# Mutations at an antibody interface with a DUF4189 protein

A lysine on one helix of the target, a DUF4189 domain-containing protein from Pseudomonadota, offers a binder both a positive charge and a long aliphatic stem. The binder here is an antibody Fv. All structures and outcomes are model predictions, untested by experiment.

Target sequence: MTPNYNNTPPPMPQQPAGEWITRWGAIGGNAPKGILGVSTGMPTEQAAIQAALADCRSKGGGSGCKLDISYYNQCAVLVTGNKLYNTSSAATVEQAAAKSLAVCQKADVNCRVHYSACSLPEFVRP

Starting design: VH: QVQLQQSGAELVRPGASVTLSCKASGYTFTDYFMHWVKQTPVHGLEWIGTILAKYDYTAYNQKFKGKAILTAGKSSSTAYMELRSLTSEDSAVYYCTGGPIPTGYWGQGTLVTVSA VL: DVVMTQTPLSLPVSLGDQASISCRSSQSSLFINGIDLFHWYLQKPGQSPNLLIYKVSNRFSGVPDRFSGSGSGTDFTLKISRVEAEDLGVYFCSQDNVDYDTFGGGTKLEIK

This is the structural model for those sequences.
Amino acid sequence: MTPNYNNTPPPMPQQPAGEWITRWGAIGGNAPKGILGVSTGMPTEQAAIQAALADCRSKGGGSGCKLDISYYNQCAVLVTGNKLYNTSSAATVEQAAAKSLAVCQKADVNCRVHYSACSLPEFVRP
Amino acid sequence: QVQLQQSGAELVRPGASVTLSCKASGYTFTDYFMHWVKQTPVHGLEWIGTILAKYDYTAYNQKFKGKAILTAGKSSSTAYMELRSLTSEDSAVYYCTGGPIPTGYWGQGTLVTVSA
Amino acid sequence: DVVMTQTPLSLPVSLGDQASISCRSSQSSLFINGIDLFHWYLQKPGQSPNLLIYKVSNRFSGVPDRFSGSGSGTDFTLKISRVEAEDLGVYFCSQDNVDYDTFGGGTKLEIK
């Protein structure tokens, strides 16, 4: 069993006194160096990706920093084993973790959730 | 040593429900998937579903949705499977399987006999 | 639905013989990092299934080196170089699929 890594988030709700705003996040890194770069709560996909890569570079990842996943209005995880890693997004951290742990545990050992975060819709008032 | 100890044999009537248990020892139960498998002479081994207790996650073979319900006691390191609305087709040996190596460890099996 | 077909259904042997069991699947298993998630189990009389070979060719702890697995895609083979009495029982193949795992129907290894 290997879960689907990318789900479409639910539609944003509408309210007269404000708006729900889409929030993006991203996970990237330099896997050979073991360096993780992340972002949450960003207004656009591009902003999330650039912030995650910048975070990776600020930690010494250099030109080896690569995007692993971007996501919006959802949660994401990075699961690591001894040799492999994998990322998933889902409506909850629990769902994303189960998806990535299922993949990791079938192919590797010592699998654990190394990072998790959510970029859920933000309600903004005028 | 990893061990999976299953509950004892069950003799039950059609229409009833039964809950089987599987107690894990020798590893961190909540970190790993626990699977349930049905064995009959007619259908062989059939995967029923899985539970990952740490994240309260379950997934089921479509064939067994509504028939089987998987739960776990985290502090007791015990997985449970409830079989509902039993019929003679549910008579089988049921196994739990899991551990740090997927399906590397199996319980001894629980015989369920559904008899009028 | 995935169908796994094992051949033969029954394999009579003399002790010391080589034995070969085949398993064919109607679709490919999950394929992670270049590895088919395909496995073999032995169920001895009165026991639960026991893992023998995982991910095509890796022997599980305590499994003798007379057991070997091979194959790719949808066709896989288990070989026993010299059958011993403790090898008798029913052999099952299995593979991991996207939504659920499936098992072969079994091959009974028995004495002539």

The prefixes H: and L: mark the antibody's heavy and light chains, each numbered sequentially; unprefixed residues belong to the target. The lysine is Lys106, on a helix spanning Glu94 to Ala107, beside Leu84, Tyr85 and Asn86. Each step mutates the incumbent, the best design so far, and is compared with it.

## Step 1

Should L:aspartate 96 be changed to threonine, recognition of the target is predicted to deteriorate sharply. In CDR-L3, L:Asp96 lies against Lys106 and forms a salt bridge with it. Threonine is neutral and branched, and the variant has no reliable pose, plausibly because that pairing is lost. The mutation is discarded.

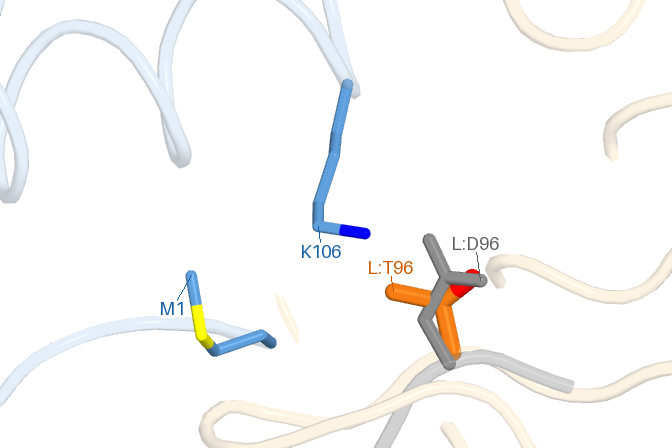
L:Asp96 to threonine near Met1 and Lys106, overlaid on the earlier pose, with the old side chain gray, the new orange and target residues blue. Throughout, dashed lines are the polar contacts of just the one model drawn; the text counts only contacts that most of the models share.

## Step 2

With H:tyrosine 32 to phenylalanine and L:aspartate 96 to threonine, predicted affinity is far down. H:Tyr32 of CDR-H1 rests on Gln105, but the variant cannot be placed confidently. The threonine alone suffices for such a loss, so little is learned about phenylalanine. The incumbent stands.

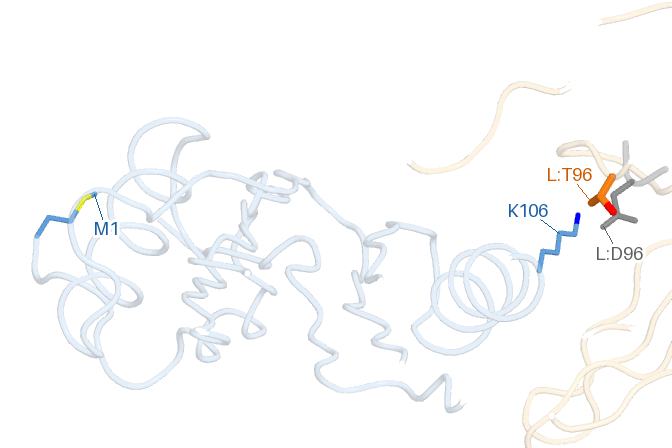
L:Asp96 to threonine, with Met1 and Lys106.

## Step 3

Under H:aspartate 31 to serine, H:tyrosine 32 to phenylalanine and L:asparagine 97 to glutamate, predicted binding is improved. H:Ser31 keeps the backbone hydrogen bond to Gln105, and H:Phe32 still rests on that residue without a hydroxyl. L:Glu97 gains a backbone hydrogen bond to Lys106, where asparagine had no steady contact. Extra negative charge near the lysine may help, although no mutation is isolated. All three are carried forward.

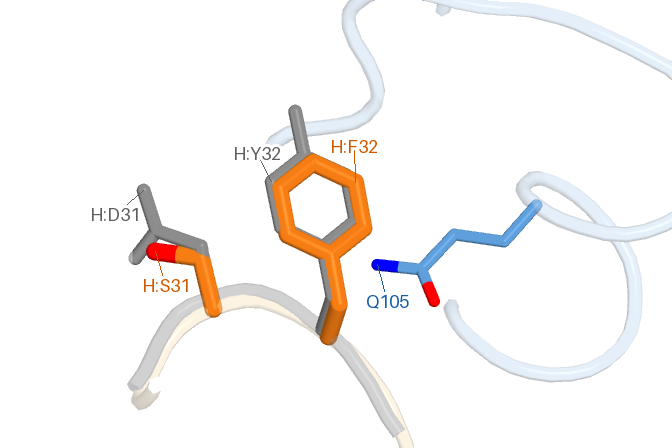
H:Asp31 to serine and H:Tyr32 to phenylalanine, with Gln105.

## Step 4

Binding is examined for the H:leucine 52 to serine variant, and the prediction is a large loss relative to the incumbent. H:Leu52 of CDR-H2 covers Ala98, while the variant finds no dependable pose. A short polar side chain probably leaves this nonpolar face of the helix uncovered. Leucine stays.

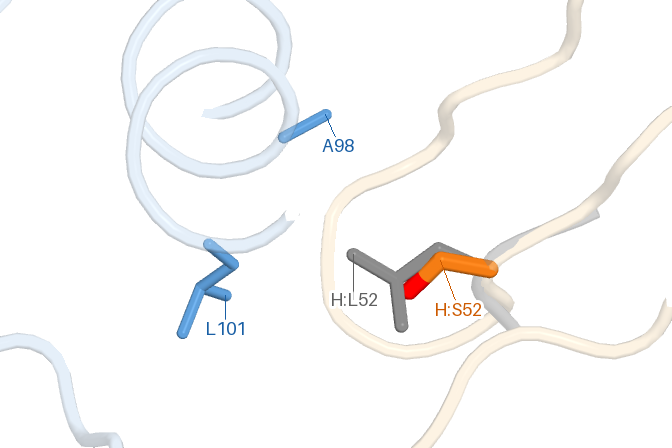
H:Leu52 to serine, overlaid on the earlier pose, with Ala98 and Leu101.

## Step 5

In the variant with H:phenylalanine 33 to arginine and L:isoleucine 32 to valine, predicted recognition is poorer. H:Phe33 spans Ala98, Leu101 and Ala102; arginine packs only on Ala102 and hydrogen-bonds to the Ala98 backbone. In CDR-L1, valine keeps the Val103 contact and adds Ala107, while L:Val98 reaches Lys99. A charge over the nonpolar patch may outweigh these gains, but the mutations are not separated. Neither is kept.

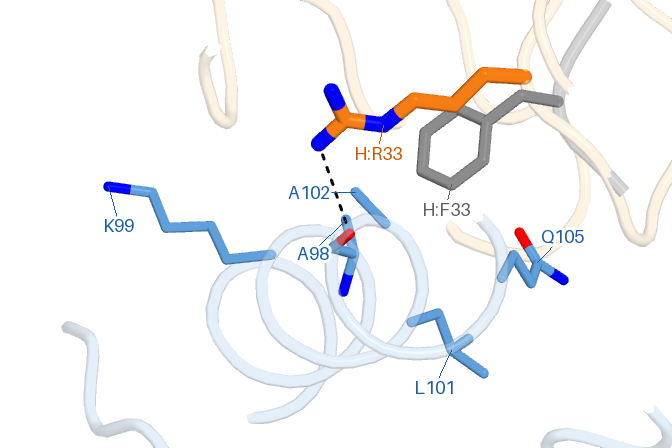
H:Phe33 to arginine, with Ala98, Lys99, Leu101, Ala102 and Gln105.

## Step 6

As a result of L:aspartate 96 to asparagine, predicted affinity decreases steeply. The incumbent's aspartate lies against Lys106, now without a salt bridge, and the variant yields no trustworthy pose. Asparagine has nearly the same shape but is neutral, so this result and the threonine one together suggest that the charge matters. Aspartate is retained.

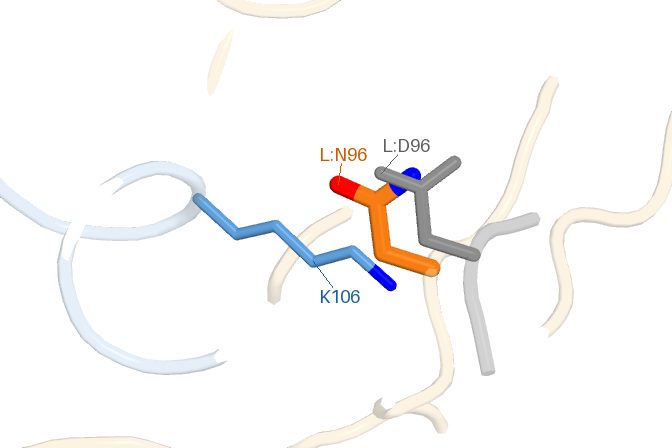
L:Asp96 to asparagine, with Lys106.

## Step 7

Should L:leucine 37 become asparagine and L:aspartate 101 become glutamate, recognition is expected to deteriorate severely. L:Leu37 of CDR-L1 packs against Lys106, which L:Asp101 of CDR-L3 only grazes. The variant's placement is uncertain. Losing nonpolar cover for the lysine stem is one explanation, though the longer acid could also contribute. Both are rejected.

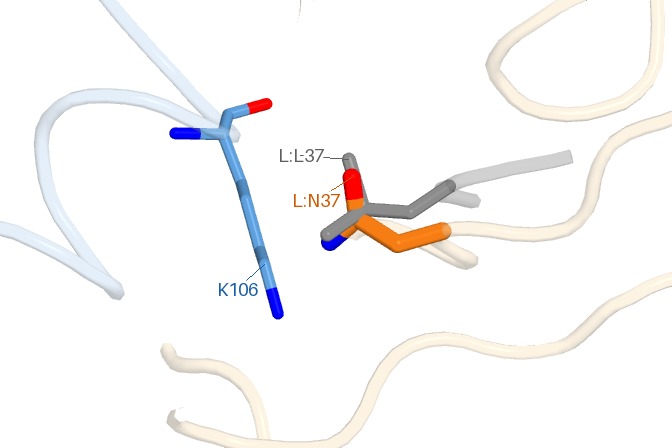
L:Leu37 to asparagine, with Lys106.

## Step 8

For H:tyrosine 55 to isoleucine, modelled affinity falls heavily. This CDR-H2 ring lies across Glu94, Ala97 and Leu101, and no convincing pose remains without it. Isoleucine is hydrophobic but presumably lacks the reach and flat face to span successive helical turns. Tyrosine stays.

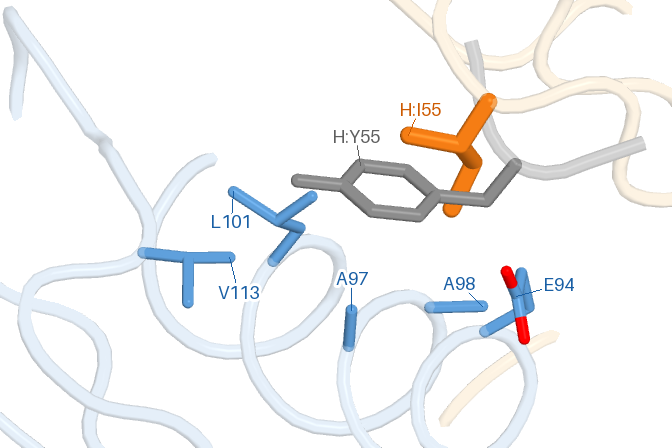
H:Tyr55 to isoleucine, with Glu94, Ala97, Ala98, Leu101 and Val113.

## Step 9

Under H:tyrosine 57 to leucine and H:proline 102 to aspartate, predicted binding is greatly impaired. H:Tyr57 of CDR-H2 contacts Ala98, and H:Pro102 of CDR-H3 contacts Lys106. The variant has no reliable pose, and either mutation could be responsible. Adding an acid near the lysine is evidently no guarantee of a gain. Neither is adopted.

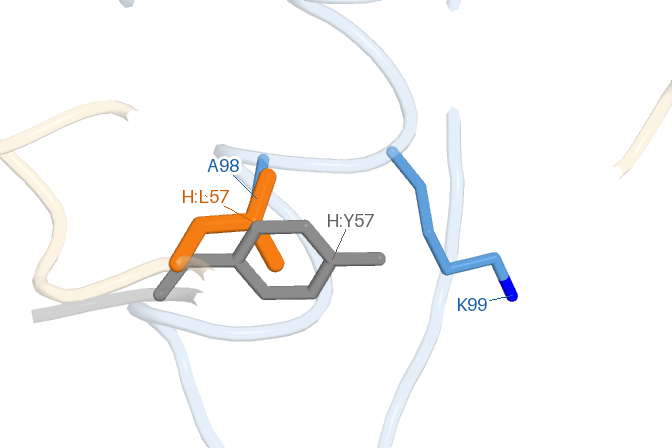
H:Tyr57 to leucine, overlaid on the earlier pose, with Ala98 and Lys99.

## Step 10

For the variant with H:proline 102 to tyrosine and L:aspartate 36 to serine, the computed result is a gain in binding over the incumbent. Tyrosine keeps the Lys106 contact, offering a broad ring to its stem. Neither residue at L:36, in CDR-L1, touches the target steadily. Nearby, however, L:Ile35 gains Leu84 and L:Leu37 gains Ala107, while the H:Phe33 backbone hydrogen-bonds to Gln105. Either mutation might drive this closer fit, and both enter the incumbent.

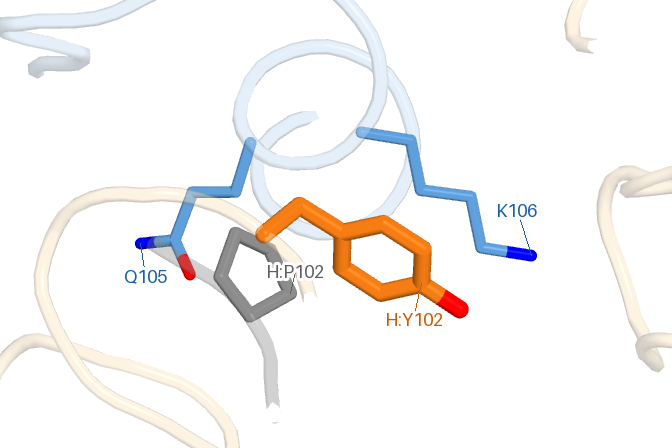
H:Pro102 to tyrosine, with Gln105 and Lys106.

## Step 11

In the H:phenylalanine 33 to threonine variant, predicted recognition is better. Threonine gives up Ala98 and Leu101, keeps Ala102 and the backbone bond to Gln105, and adds another hydrogen bond to Gln105. H:Tyr55 now reaches Ala98, H:Tyr57 reaches Lys99 and H:Tyr102 reaches Gln105, which H:Phe32 leaves. A small neutral residue apparently lets the surrounding rings settle onto the helix, as bulky arginine may not. Threonine is carried forward.

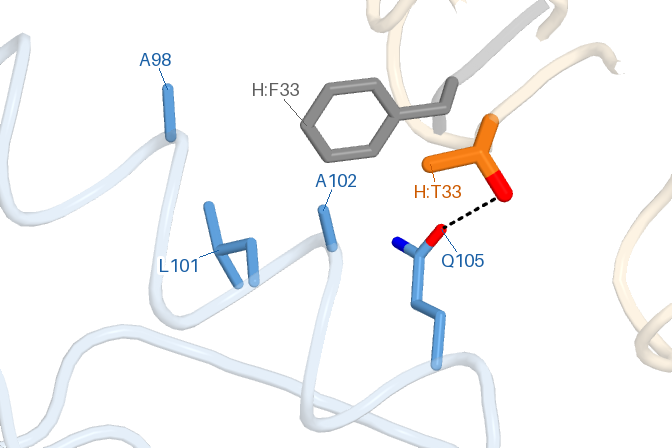
H:Phe33 to threonine, with Ala98, Leu101, Ala102 and Gln105.

## Step 12

As a result of H:tyrosine 102 to proline and L:glutamate 97 to asparagine, both reversions, predicted affinity decreases markedly. Proline touches Lys106 but not Gln105, and L:Val98 loses a backbone hydrogen bond to Lys106. L:Asn97 retains its own backbone bond to the lysine, which therefore does not require glutamate. The lost ring, the lost charge or both may explain the drop. The incumbent stands.

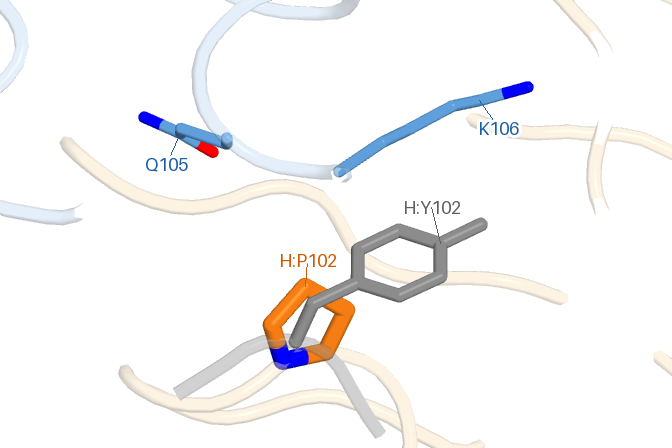
H:Tyr102 to proline, with Gln105 and Lys106.

## Step 13

Should H:serine 31 become glutamate and L:asparagine 33 become glutamine, recognition is predicted to improve. H:Glu31 preserves the backbone bond to Gln105. In CDR-L1, asparagine only brushes Leu84, whereas the longer glutamine packs against Leu84 and Tyr85 and hydrogen-bonds to the Tyr85 backbone. That reach is a plausible, though unisolated, source of the gain, which comes despite L:Val98 losing its bond to Lys106. Both mutations are kept.

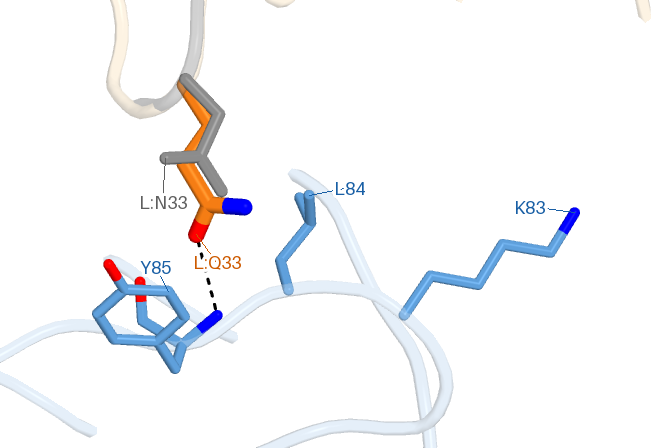
L:Asn33 to glutamine, with Lys83, Leu84 and Tyr85.

## Step 14

With H:leucine 52 to glycine and L:aspartate 101 to serine, predicted affinity is down. Glycine loses the packing on Ala98 and Leu101, and serine trades a salt bridge with Lys106 for a glancing contact. H:Tyr102 also leaves Gln105. H:Tyr57 gains Ala102 and L:Val98 regains its bond to Lys106, apparently too little compensation. Both mutations are dropped.

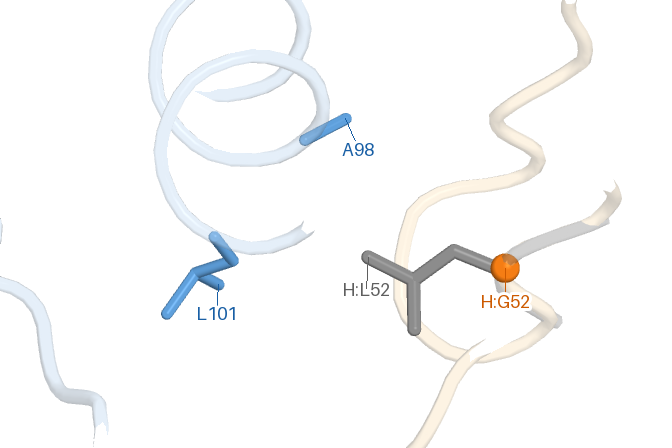
H:Leu52 to glycine, with Ala98 and Leu101.

## Step 15

Under L:leucine 37 to tyrosine, modelled binding is strongly impaired. Leucine contacts Lys106 and Ala107; tyrosine keeps Ala107 but exchanges Lys106 for Leu84, on which L:Gln33 no longer packs. The larger ring seems to uncover the lysine and crowd its neighbor. Leucine is retained.

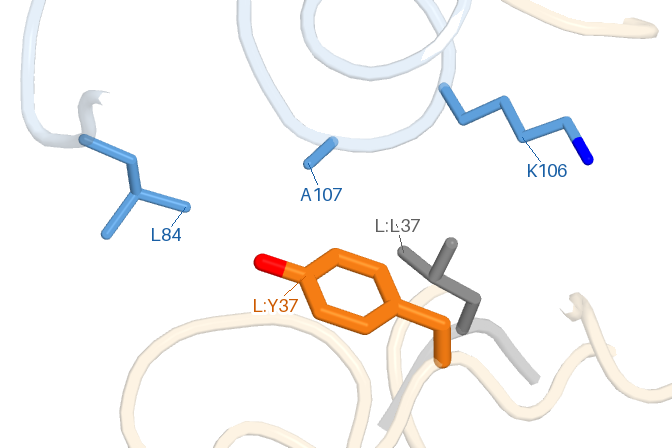
L:Leu37 to tyrosine, with Leu84, Lys106 and Ala107.

## Step 16

For H:threonine 33 to arginine, H:tyrosine 55 to asparagine and L:isoleucine 35 to phenylalanine together, the prediction is a large loss of binding. The incumbent's residues contact, respectively, Ala102 and Gln105, the helix from Glu94 to Leu101, and Leu84. No dependable pose emerges. Removing the H:Tyr55 ring could suffice, as in step 8, but blame cannot be apportioned. None is kept.

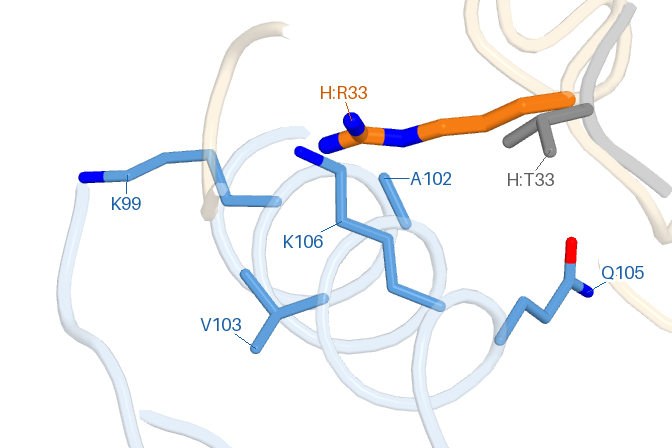
H:Thr33 to arginine, overlaid on the earlier pose, with Lys99, Ala102, Val103, Gln105 and Lys106.

## The resulting design

The best design is that of step 13, with a confidently modelled interface and predicted binding far better than at the start. Its new residues are H:Glu31, H:Phe32, H:Thr33, H:Tyr102, L:Gln33, L:Ser36 and L:Glu97.

Final sequence: VH: QVQLQQSGAELVRPGASVTLSCKASGYTFTEFTMHWVKQTPVHGLEWIGTILAKYDYTAYNQKFKGKAILTAGKSSSTAYMELRSLTSEDSAVYYCTGGPIYTGYWGQGTLVTVSA VL: DVVMTQTPLSLPVSLGDQASISCRSSQSSLFIQGISLFHWYLQKPGQSPNLLIYKVSNRFSGVPDRFSGSGSGTDFTLKISRVEAEDLGVYFCSQDEVDYDTFGGGTKLEIK

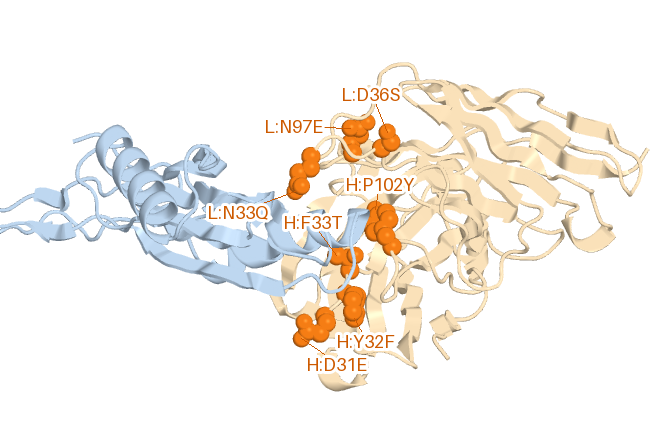
The whole complex, with the target pale blue, the binder pale orange and side chains that differ from the start as orange spheres.

## What the target wants

Around Lys106, the predictions favor negative charge together with nonpolar packing. L:Asp101 supplies the salt bridge, L:Glu97 a backbone hydrogen bond, and L:Leu37, L:Phe31 and H:Tyr102 the cover. L:Asp96 appears important even though it is not among the final contacts.

From Glu94 to Ala102, they favor the broad ring of H:Tyr55 and the aliphatic H:Leu52, with H:Tyr57 alongside and a small neutral threonine at H:33. Gln105 bonds to the backbone at H:31 and H:33, and aspartate, serine and glutamate all support the H:31 bond. At Leu84 to Asn86, the favored design places L:Ile32 and L:Ile35 for packing and L:Gln33 within reach of the Tyr85 backbone.

The predictions argue against neutralizing L:Asp96, shrinking H:Leu52, removing the H:Tyr55 ring or enlarging L:Leu37 to tyrosine. Arginine at H:33 and asparagine at L:37 also look unfavorable, though they appear only alongside other mutations.